A binder for this site on the DUF1330 domain-containing protein had to satisfy a mixed surface, where a helix and neighbouring strands present nonpolar side chains and backbone groups among acidic and basic residues. All structures and effects described here came from computational prediction, not measurement, and real binding may differ.

Target sequence: MPAHVIIEVEVKDANLYEDYRHKLPPTMADFGGAAIARGFTELLEGETLMDRLSVIEFPDRQSALAWYSSPRVQALSEQRKAAANVTVRLVVTG

Starting antibody Fv, numbered sequentially along each chain: VH: EVQLVQSGAEVKKPGSSVKVSCKASGGIFRRYRHSWVRQAPGQGLEWMGAILLIFGTINYAQKFQGRVTITADESTSTAYMELSSLRSEDTAVYYCAREHPWYFALDYWGQGTLVTVSS VL: NFMLTQPHSVSESPGKTVTISCTRSSGDIRRDYAQWYQQRPGSAPTTVIYENSIRASGVPDRFSGSIDSSSNSASLTISGLKTEDEADYYCQSSDMRNGIWVFGGGTKLTVL

In silico complex, binder last:
């Protein structure tokens, strides 16, 4: 079953964030991942400062977790944290 | 390898409709937004609209709303653009193009389809 | 909703540098990004720059893109001009909220 990772972002440093965004897509290919939605969000209800969202689809849950834990993704962690406040969630299905 | 291969040139009369096809290869078709862009002779590029099947979204440029219909068929990996009530000023080359999967840009273009509207 | 204004034509000598401007009439070009496309006569456009400054695969380093938020504009700069750079260049920007894309009127670059 396909698995989905949701990434929400509030940008702190625009230049660092754009550089990070450029480096992230190559990390997905080895795990069969691809972004299927990306953009700015419009808040319809609730509260959040996160105004950007990406949805990444992987072949299965194990591929998504392996991607997130991979050395390349983890090596980007310090730049990501300096560039933005980020929430990364894996969609859990029954 | 990504390729966008469009249907052949067409000659149409005013008041009729034309439907141009764009067969895509290289990737999972429903995951990519496909745009239609036209160019009249000696003129610039003009974005007409786009479709993204995975979310069922279709966007049209205001100028073409009511006359353009964009559809797609995932089973054949083909996008379609139909323009109705044709006029002589609709004579143009019609391109399909695929959005980059991560950046907000068109990254691959079809070869173009010449549509000539003449009486 | 908005217009992108480019000079109709620009020209410069081989080896020199040219800058093509693209001014957005409303909104914020920084947030909605700018792209640049090259079109040679009789050919489909090809992407040169996406998202302000990212060169497309195979595009030489002498092509660069930038934005100026204060004037709400984008620029394509081509250094070390070659005769093969002679083409029409289009900028494009978005209304991301509504999923709408807009092209500039295009600029004819002549290399003399």

In the starting model, the heavy-chain CDR-H3 loop lay between the target's helix and strands, hydrogen bonding through its backbone to target R38. Heavy-chain arginines paired with target E57, while the light chain met the helix and target F40. Each trial was made from the running best, initially this design.

Trial 1, heavy-chain E99D+H100Y, scored below the running best. Heavy-chain E99 had formed a salt bridge with target R38, and heavy-chain H100 a backbone hydrogen bond to it. The variant could not be placed reliably, leaving unclear whether the shorter acid or the larger ring was responsible.

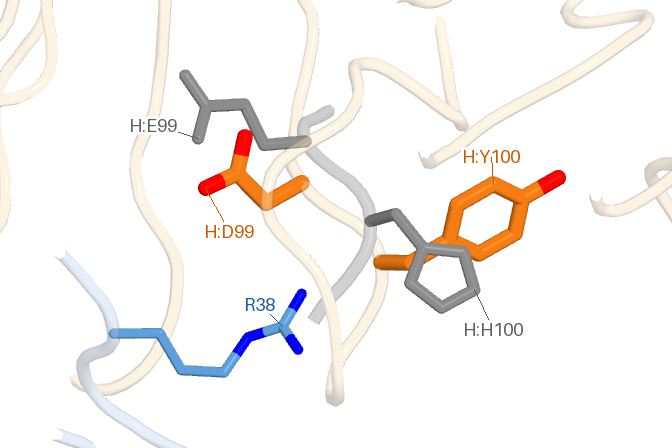
Heavy-chain E99D+H100Y is shown with target R38, with old side chains in gray, new ones in orange and the target residue in blue. Only one of the repeated predictions is pictured each time, with dashes for its possible hydrogen bonds; the description keeps to bonds found in a majority of the models.

In trial 2, heavy-chain F55D + light-chain I54T lowered predicted affinity. The phenylalanine had rested against target I36 and A37, and the isoleucine against target H22. No dependable pose emerged. Both replacements offered less nonpolar surface, and a carboxylate would probably be costly to bury against the hydrophobic strand residues.

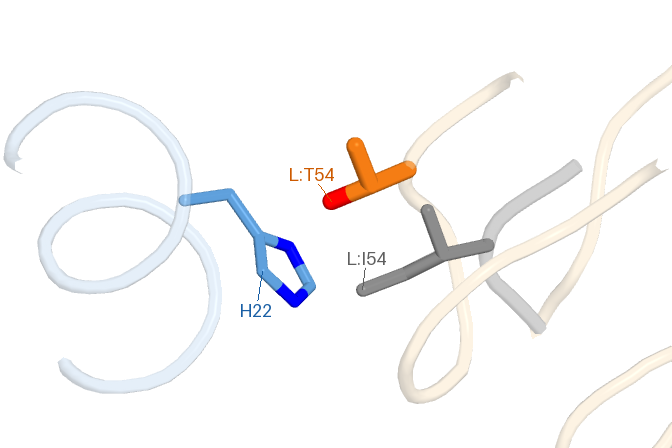
Light-chain I54T is shown with target H22.

Heavy-chain I54W+Y103N, in trial 3, was expected to hurt. The isoleucine had contacted target I36, and the tyrosine backbone had bonded to target R38. Crowding by tryptophan or loss of the tyrosine ring could have contributed, but the variant's position was too uncertain to tell.

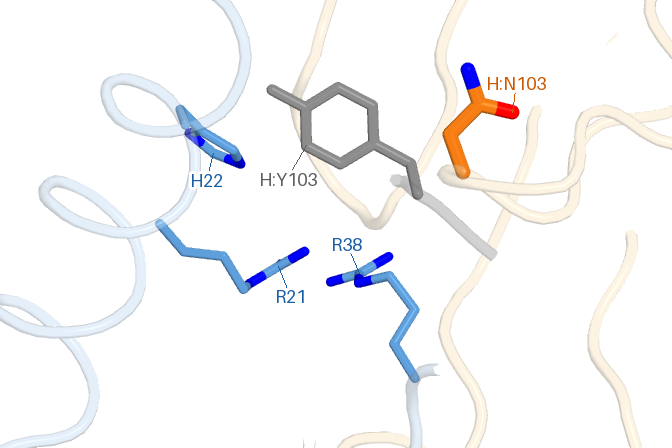
Heavy-chain Y103N is shown with target R21, H22 and R38.

Trial 4 combined heavy-chain F104R + light-chain E51L and scored below the running best. The phenylalanine had lain against target R38, and the glutamate had formed a salt bridge with target R21. Although no reliable complex was obtained, adding a positive charge and removing a negative one plausibly suited these target arginines poorly.

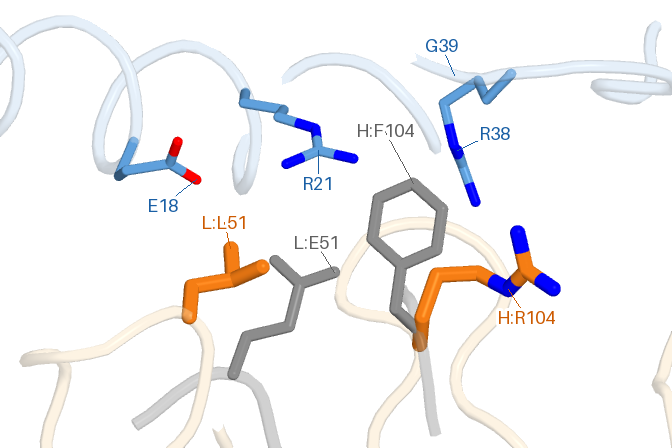
Heavy-chain F104R + light-chain E51L is shown with target E18, R21, R38 and G39.

With heavy-chain I54V + light-chain N52F in trial 5, predicted affinity was essentially unchanged. The valine lost steady contact with target I36, and the new phenylalanine only grazed target E18. Target R38 switched its salt bridge from heavy-chain E99 to light-chain E51, perhaps offsetting the loss of hydrogen bonds from heavy-chain H100 and W102. The starting design remained the running best.

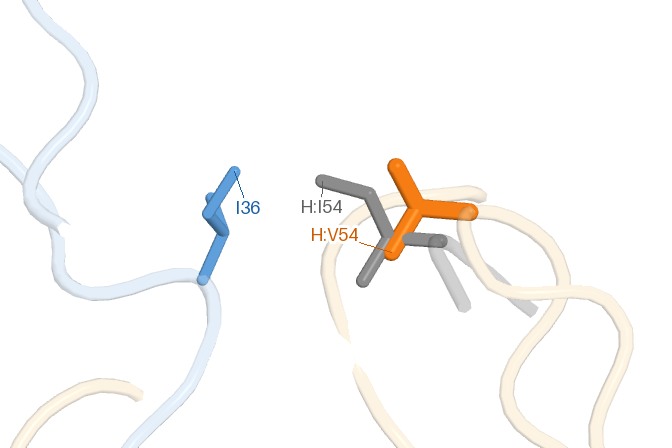
Heavy-chain I54V is shown with target I36.

Trial 6 introduced light-chain I54Y, which scored above the running best and was carried forward. Like the isoleucine, the tyrosine lay against target H22, but its flat ring probably matched the imidazole better. Elsewhere, heavy-chain P101 gained contact with target A35, and heavy-chain W102 added packing and a backbone hydrogen bond with target R21, suggesting that CDR-H3 had also settled more closely.

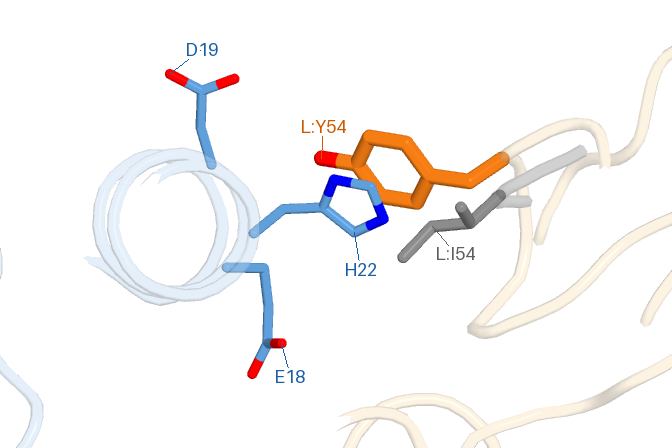
Light-chain I54Y is shown with target E18, D19 and H22.

Heavy-chain R31H+I54V, in trial 7, scored about level with the running best and was not kept. Histidine replaced the arginine's salt bridge to target E57 with a hydrogen bond and gave up contact with target A34. Both new residues still touched target I36, which may explain the tolerance.

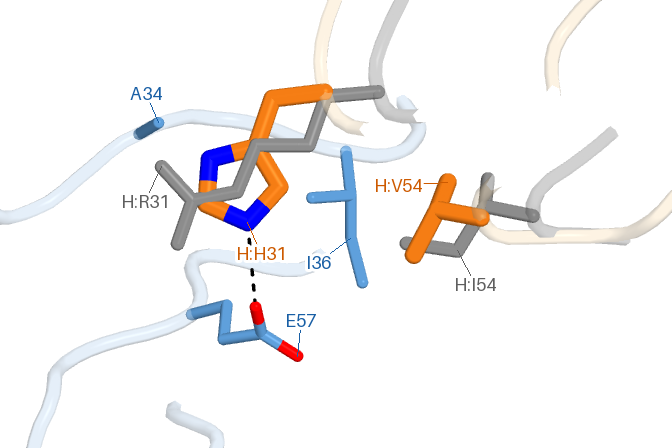
Heavy-chain R31H+I54V is shown with target A34, I36 and E57.

In trial 8, heavy-chain P101D+L106F was expected to help, and both mutations were retained. The aspartate kept the backbone hydrogen bond to target R38 but lost the proline's contact with target A35, while heavy-chain W102 gained packing against target R38. Heavy-chain position 106 made no steady target contact before or after. A change in loop shape was plausible, but neither mutation could be credited alone.

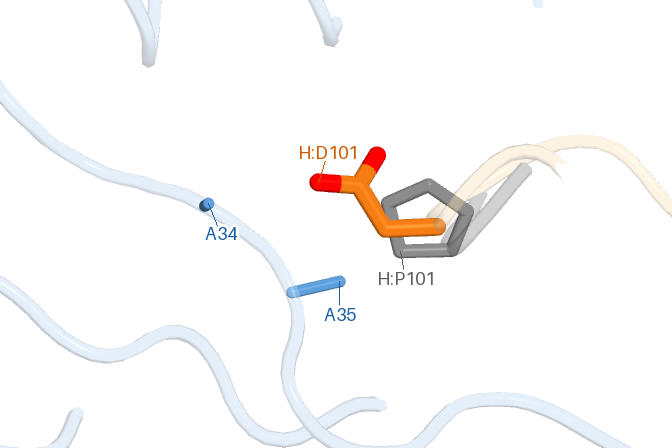
Heavy-chain P101D is shown with target A34 and A35.

Light-chain Y54I+M96Q, in trial 9, gave much lower predicted affinity. The two positions still contacted target H22 and F40, respectively. However, heavy-chain D101 lost its backbone bond to target R38, and heavy-chain W102 and Y103 lost packing against target R38 and P25, respectively. Reversing trial 6 probably contributed, although the glutamine's share was not isolated.

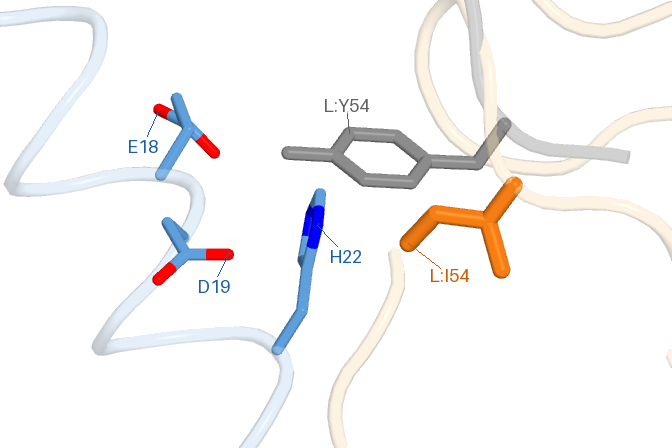
Light-chain Y54I is shown with target E18, D19 and H22.

Trial 10, heavy-chain W102N+Y103T, scored far below the running best. The tryptophan had nestled among target R21, L24, P25, M28, A35, R38 and S54, and the tyrosine had covered target H22 and P25. The variant had no well-defined pose, presumably because small polar side chains could not replace this broad aromatic surface.

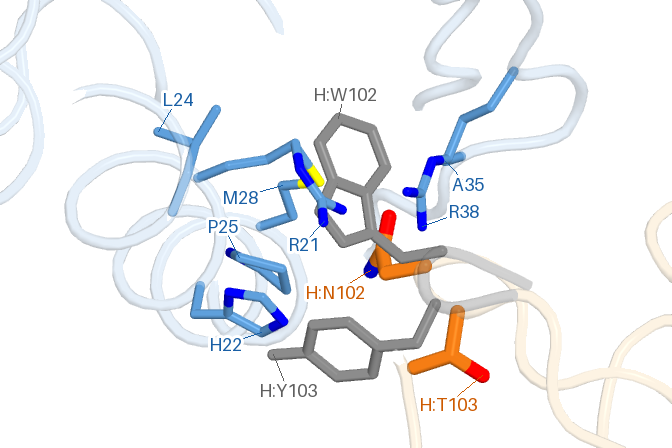
Heavy-chain W102N+Y103T is shown with target R21, H22, L24, P25, M28, A35 and R38.

For light-chain Y54P+R97K, in trial 11, predicted affinity was lower. The proline still touched target H22, but light-chain Y50 no longer did, and heavy-chain W102 lost its packing against target R38. Neither residue at light-chain position 97 made steady target contact. The result was consistent with a preference for an aromatic ring at light-chain position 54.

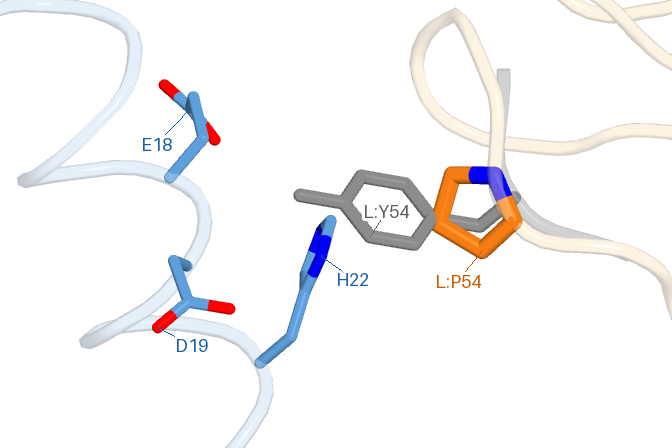
Light-chain Y54P is shown with target E18, D19 and H22.

Trial 12 paired heavy-chain W102Q + light-chain R97S and was expected to hurt considerably. Glutamine reached target P25, A34 and A35, hydrogen bonding to the backbone of the last, but lacked the tryptophan's contacts with target R21, L24, M28 and S54. Heavy-chain H100 and D101 lost their backbone bonds to target R38, and light-chain M96 left target F40. A new salt bridge from light-chain E51 to target R38 evidently did not compensate. With light-chain position 97 still making no steady contact, the underfilled pocket seemed the likelier cause.

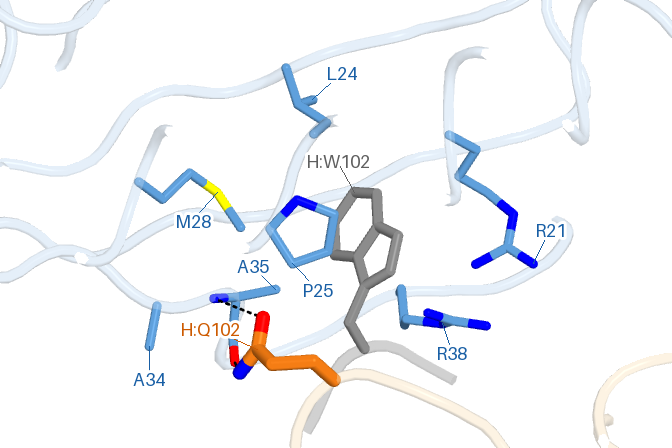
Heavy-chain W102Q is shown with target R21, L24, P25, M28, A34, A35 and R38.

In trial 13, heavy-chain L53P + light-chain M96Q raised predicted affinity and became the running best. The glutamine lay against target F40 as methionine had, and heavy-chain position 53 remained without steady target contact. Heavy-chain D101 gained contact with target A34 and a hydrogen bond to the target A35 backbone, while heavy-chain F55 and W102 lost packing against target A37 and R38, respectively. The proline may have acted indirectly through loop shape. Because light-chain M96Q had also appeared in trial 9, its own effect remained uncertain.

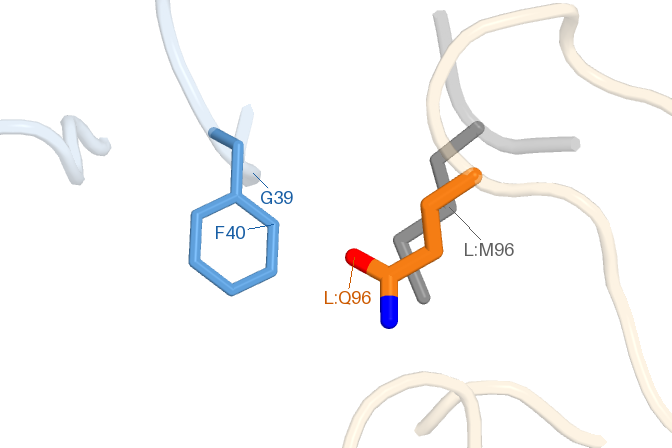
Light-chain M96Q is shown with target G39 and F40.

Heavy-chain R31H+D101N, in trial 14, was expected to make little difference and was not adopted. Histidine again hydrogen bonded to target E57. Asparagine kept the backbone bond to target R38 but lost contact with target A34 and A35, while heavy-chain W102 regained packing against target R38. The two charges thus appeared dispensable, at least when removed together.

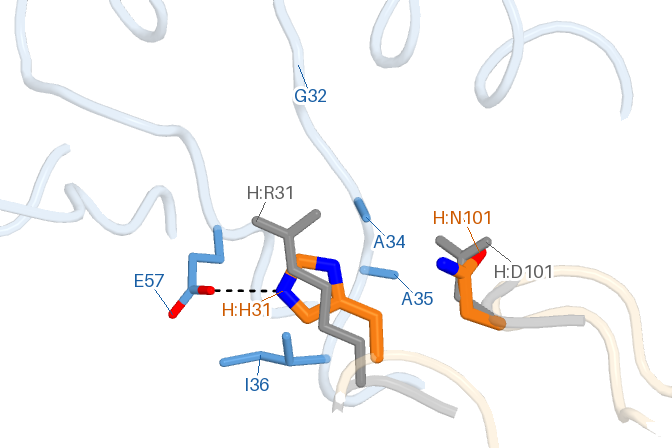
Heavy-chain R31H+D101N is shown with target G32, A34, A35, I36 and E57.

Trial 15 introduced light-chain E51K, and predicted affinity was far lower. The glutamate had sat near the like-charged target E18 while forming a salt bridge with target R21. Lysine might have relieved that repulsion, yet the variant could not be positioned with confidence. Pairing with the arginine probably mattered more, in keeping with trial 4.

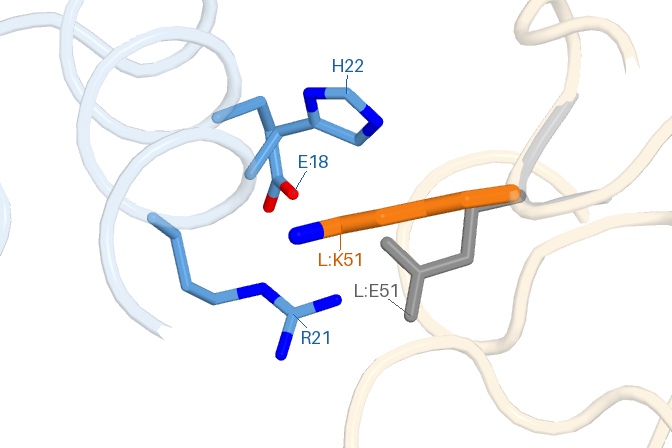
Light-chain E51K, laid onto the earlier design's pose, is shown with target E18, R21 and H22.

Heavy-chain Y103F+F104P, in trial 16, scored far below the running best. The new phenylalanine still covered target H22 and P25 but lacked the tyrosine's hydrogen bond to the target H22 backbone. Proline scarcely reached target R38, although heavy-chain E99 regained its salt bridge there. The missing hydroxyl, the lost ring against the arginine or proline's backbone restraint could each have contributed.

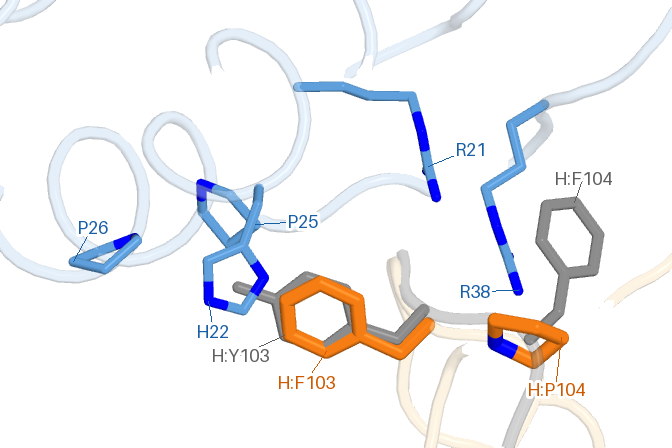
Heavy-chain Y103F+F104P is shown with target R21, H22, P25, P26 and R38.

The best design overall came from trial 13 and carried heavy-chain L53P+P101D+L106F and light-chain I54Y+M96Q. It scored far above the starting design, and its interface was predicted with moderate confidence.

Final sequence: VH: EVQLVQSGAEVKKPGSSVKVSCKASGGIFRRYRHSWVRQAPGQGLEWMGAILPIFGTINYAQKFQGRVTITADESTSTAYMELSSLRSEDTAVYYCAREHDWYFAFDYWGQGTLVTVSS VL: NFMLTQPHSVSESPGKTVTISCTRSSGDIRRDYAQWYQQRPGSAPTTVIYENSYRASGVPDRFSGSIDSSSNSASLTISGLKTEDEADYYCQSSDQRNGIWVFGGGTKLTVL

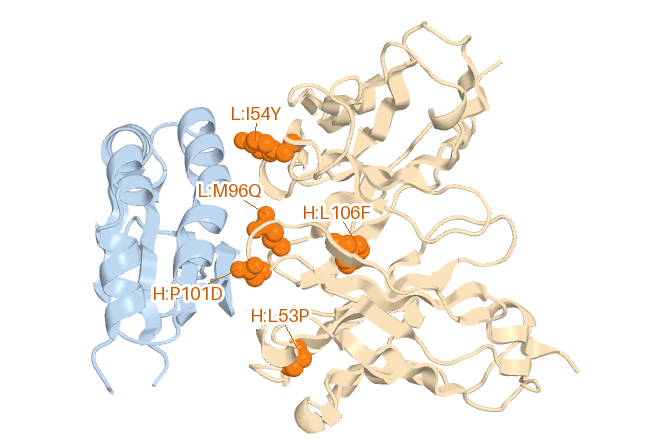
The whole final complex is shown with the target in pale blue, the binder in pale orange and side chains that differ from the start as orange spheres.

Overall, the predictions favored an interface centred on CDR-H3, with its backbone bonded to target R38. They favored tryptophan at heavy-chain 102 between helix and strands, tyrosine at heavy-chain 103 over target H22 and P25, and phenylalanine at heavy-chain 104 against target R38, although these were changed only in paired mutations. Single mutations supported an aromatic ring at light-chain 54 beside target H22 and an acid at light-chain 51 facing target R21. Nonpolar residues at heavy-chain 54 and 55 appeared to suit target I36, while heavy-chain 31 and 101 tolerated neutral hydrogen-bonding replacements. The changes to avoid, by these predictions, were small or polar substitutes for the CDR-H3 aromatics, positive charge facing the target arginines, and an acid against the nonpolar strand patch.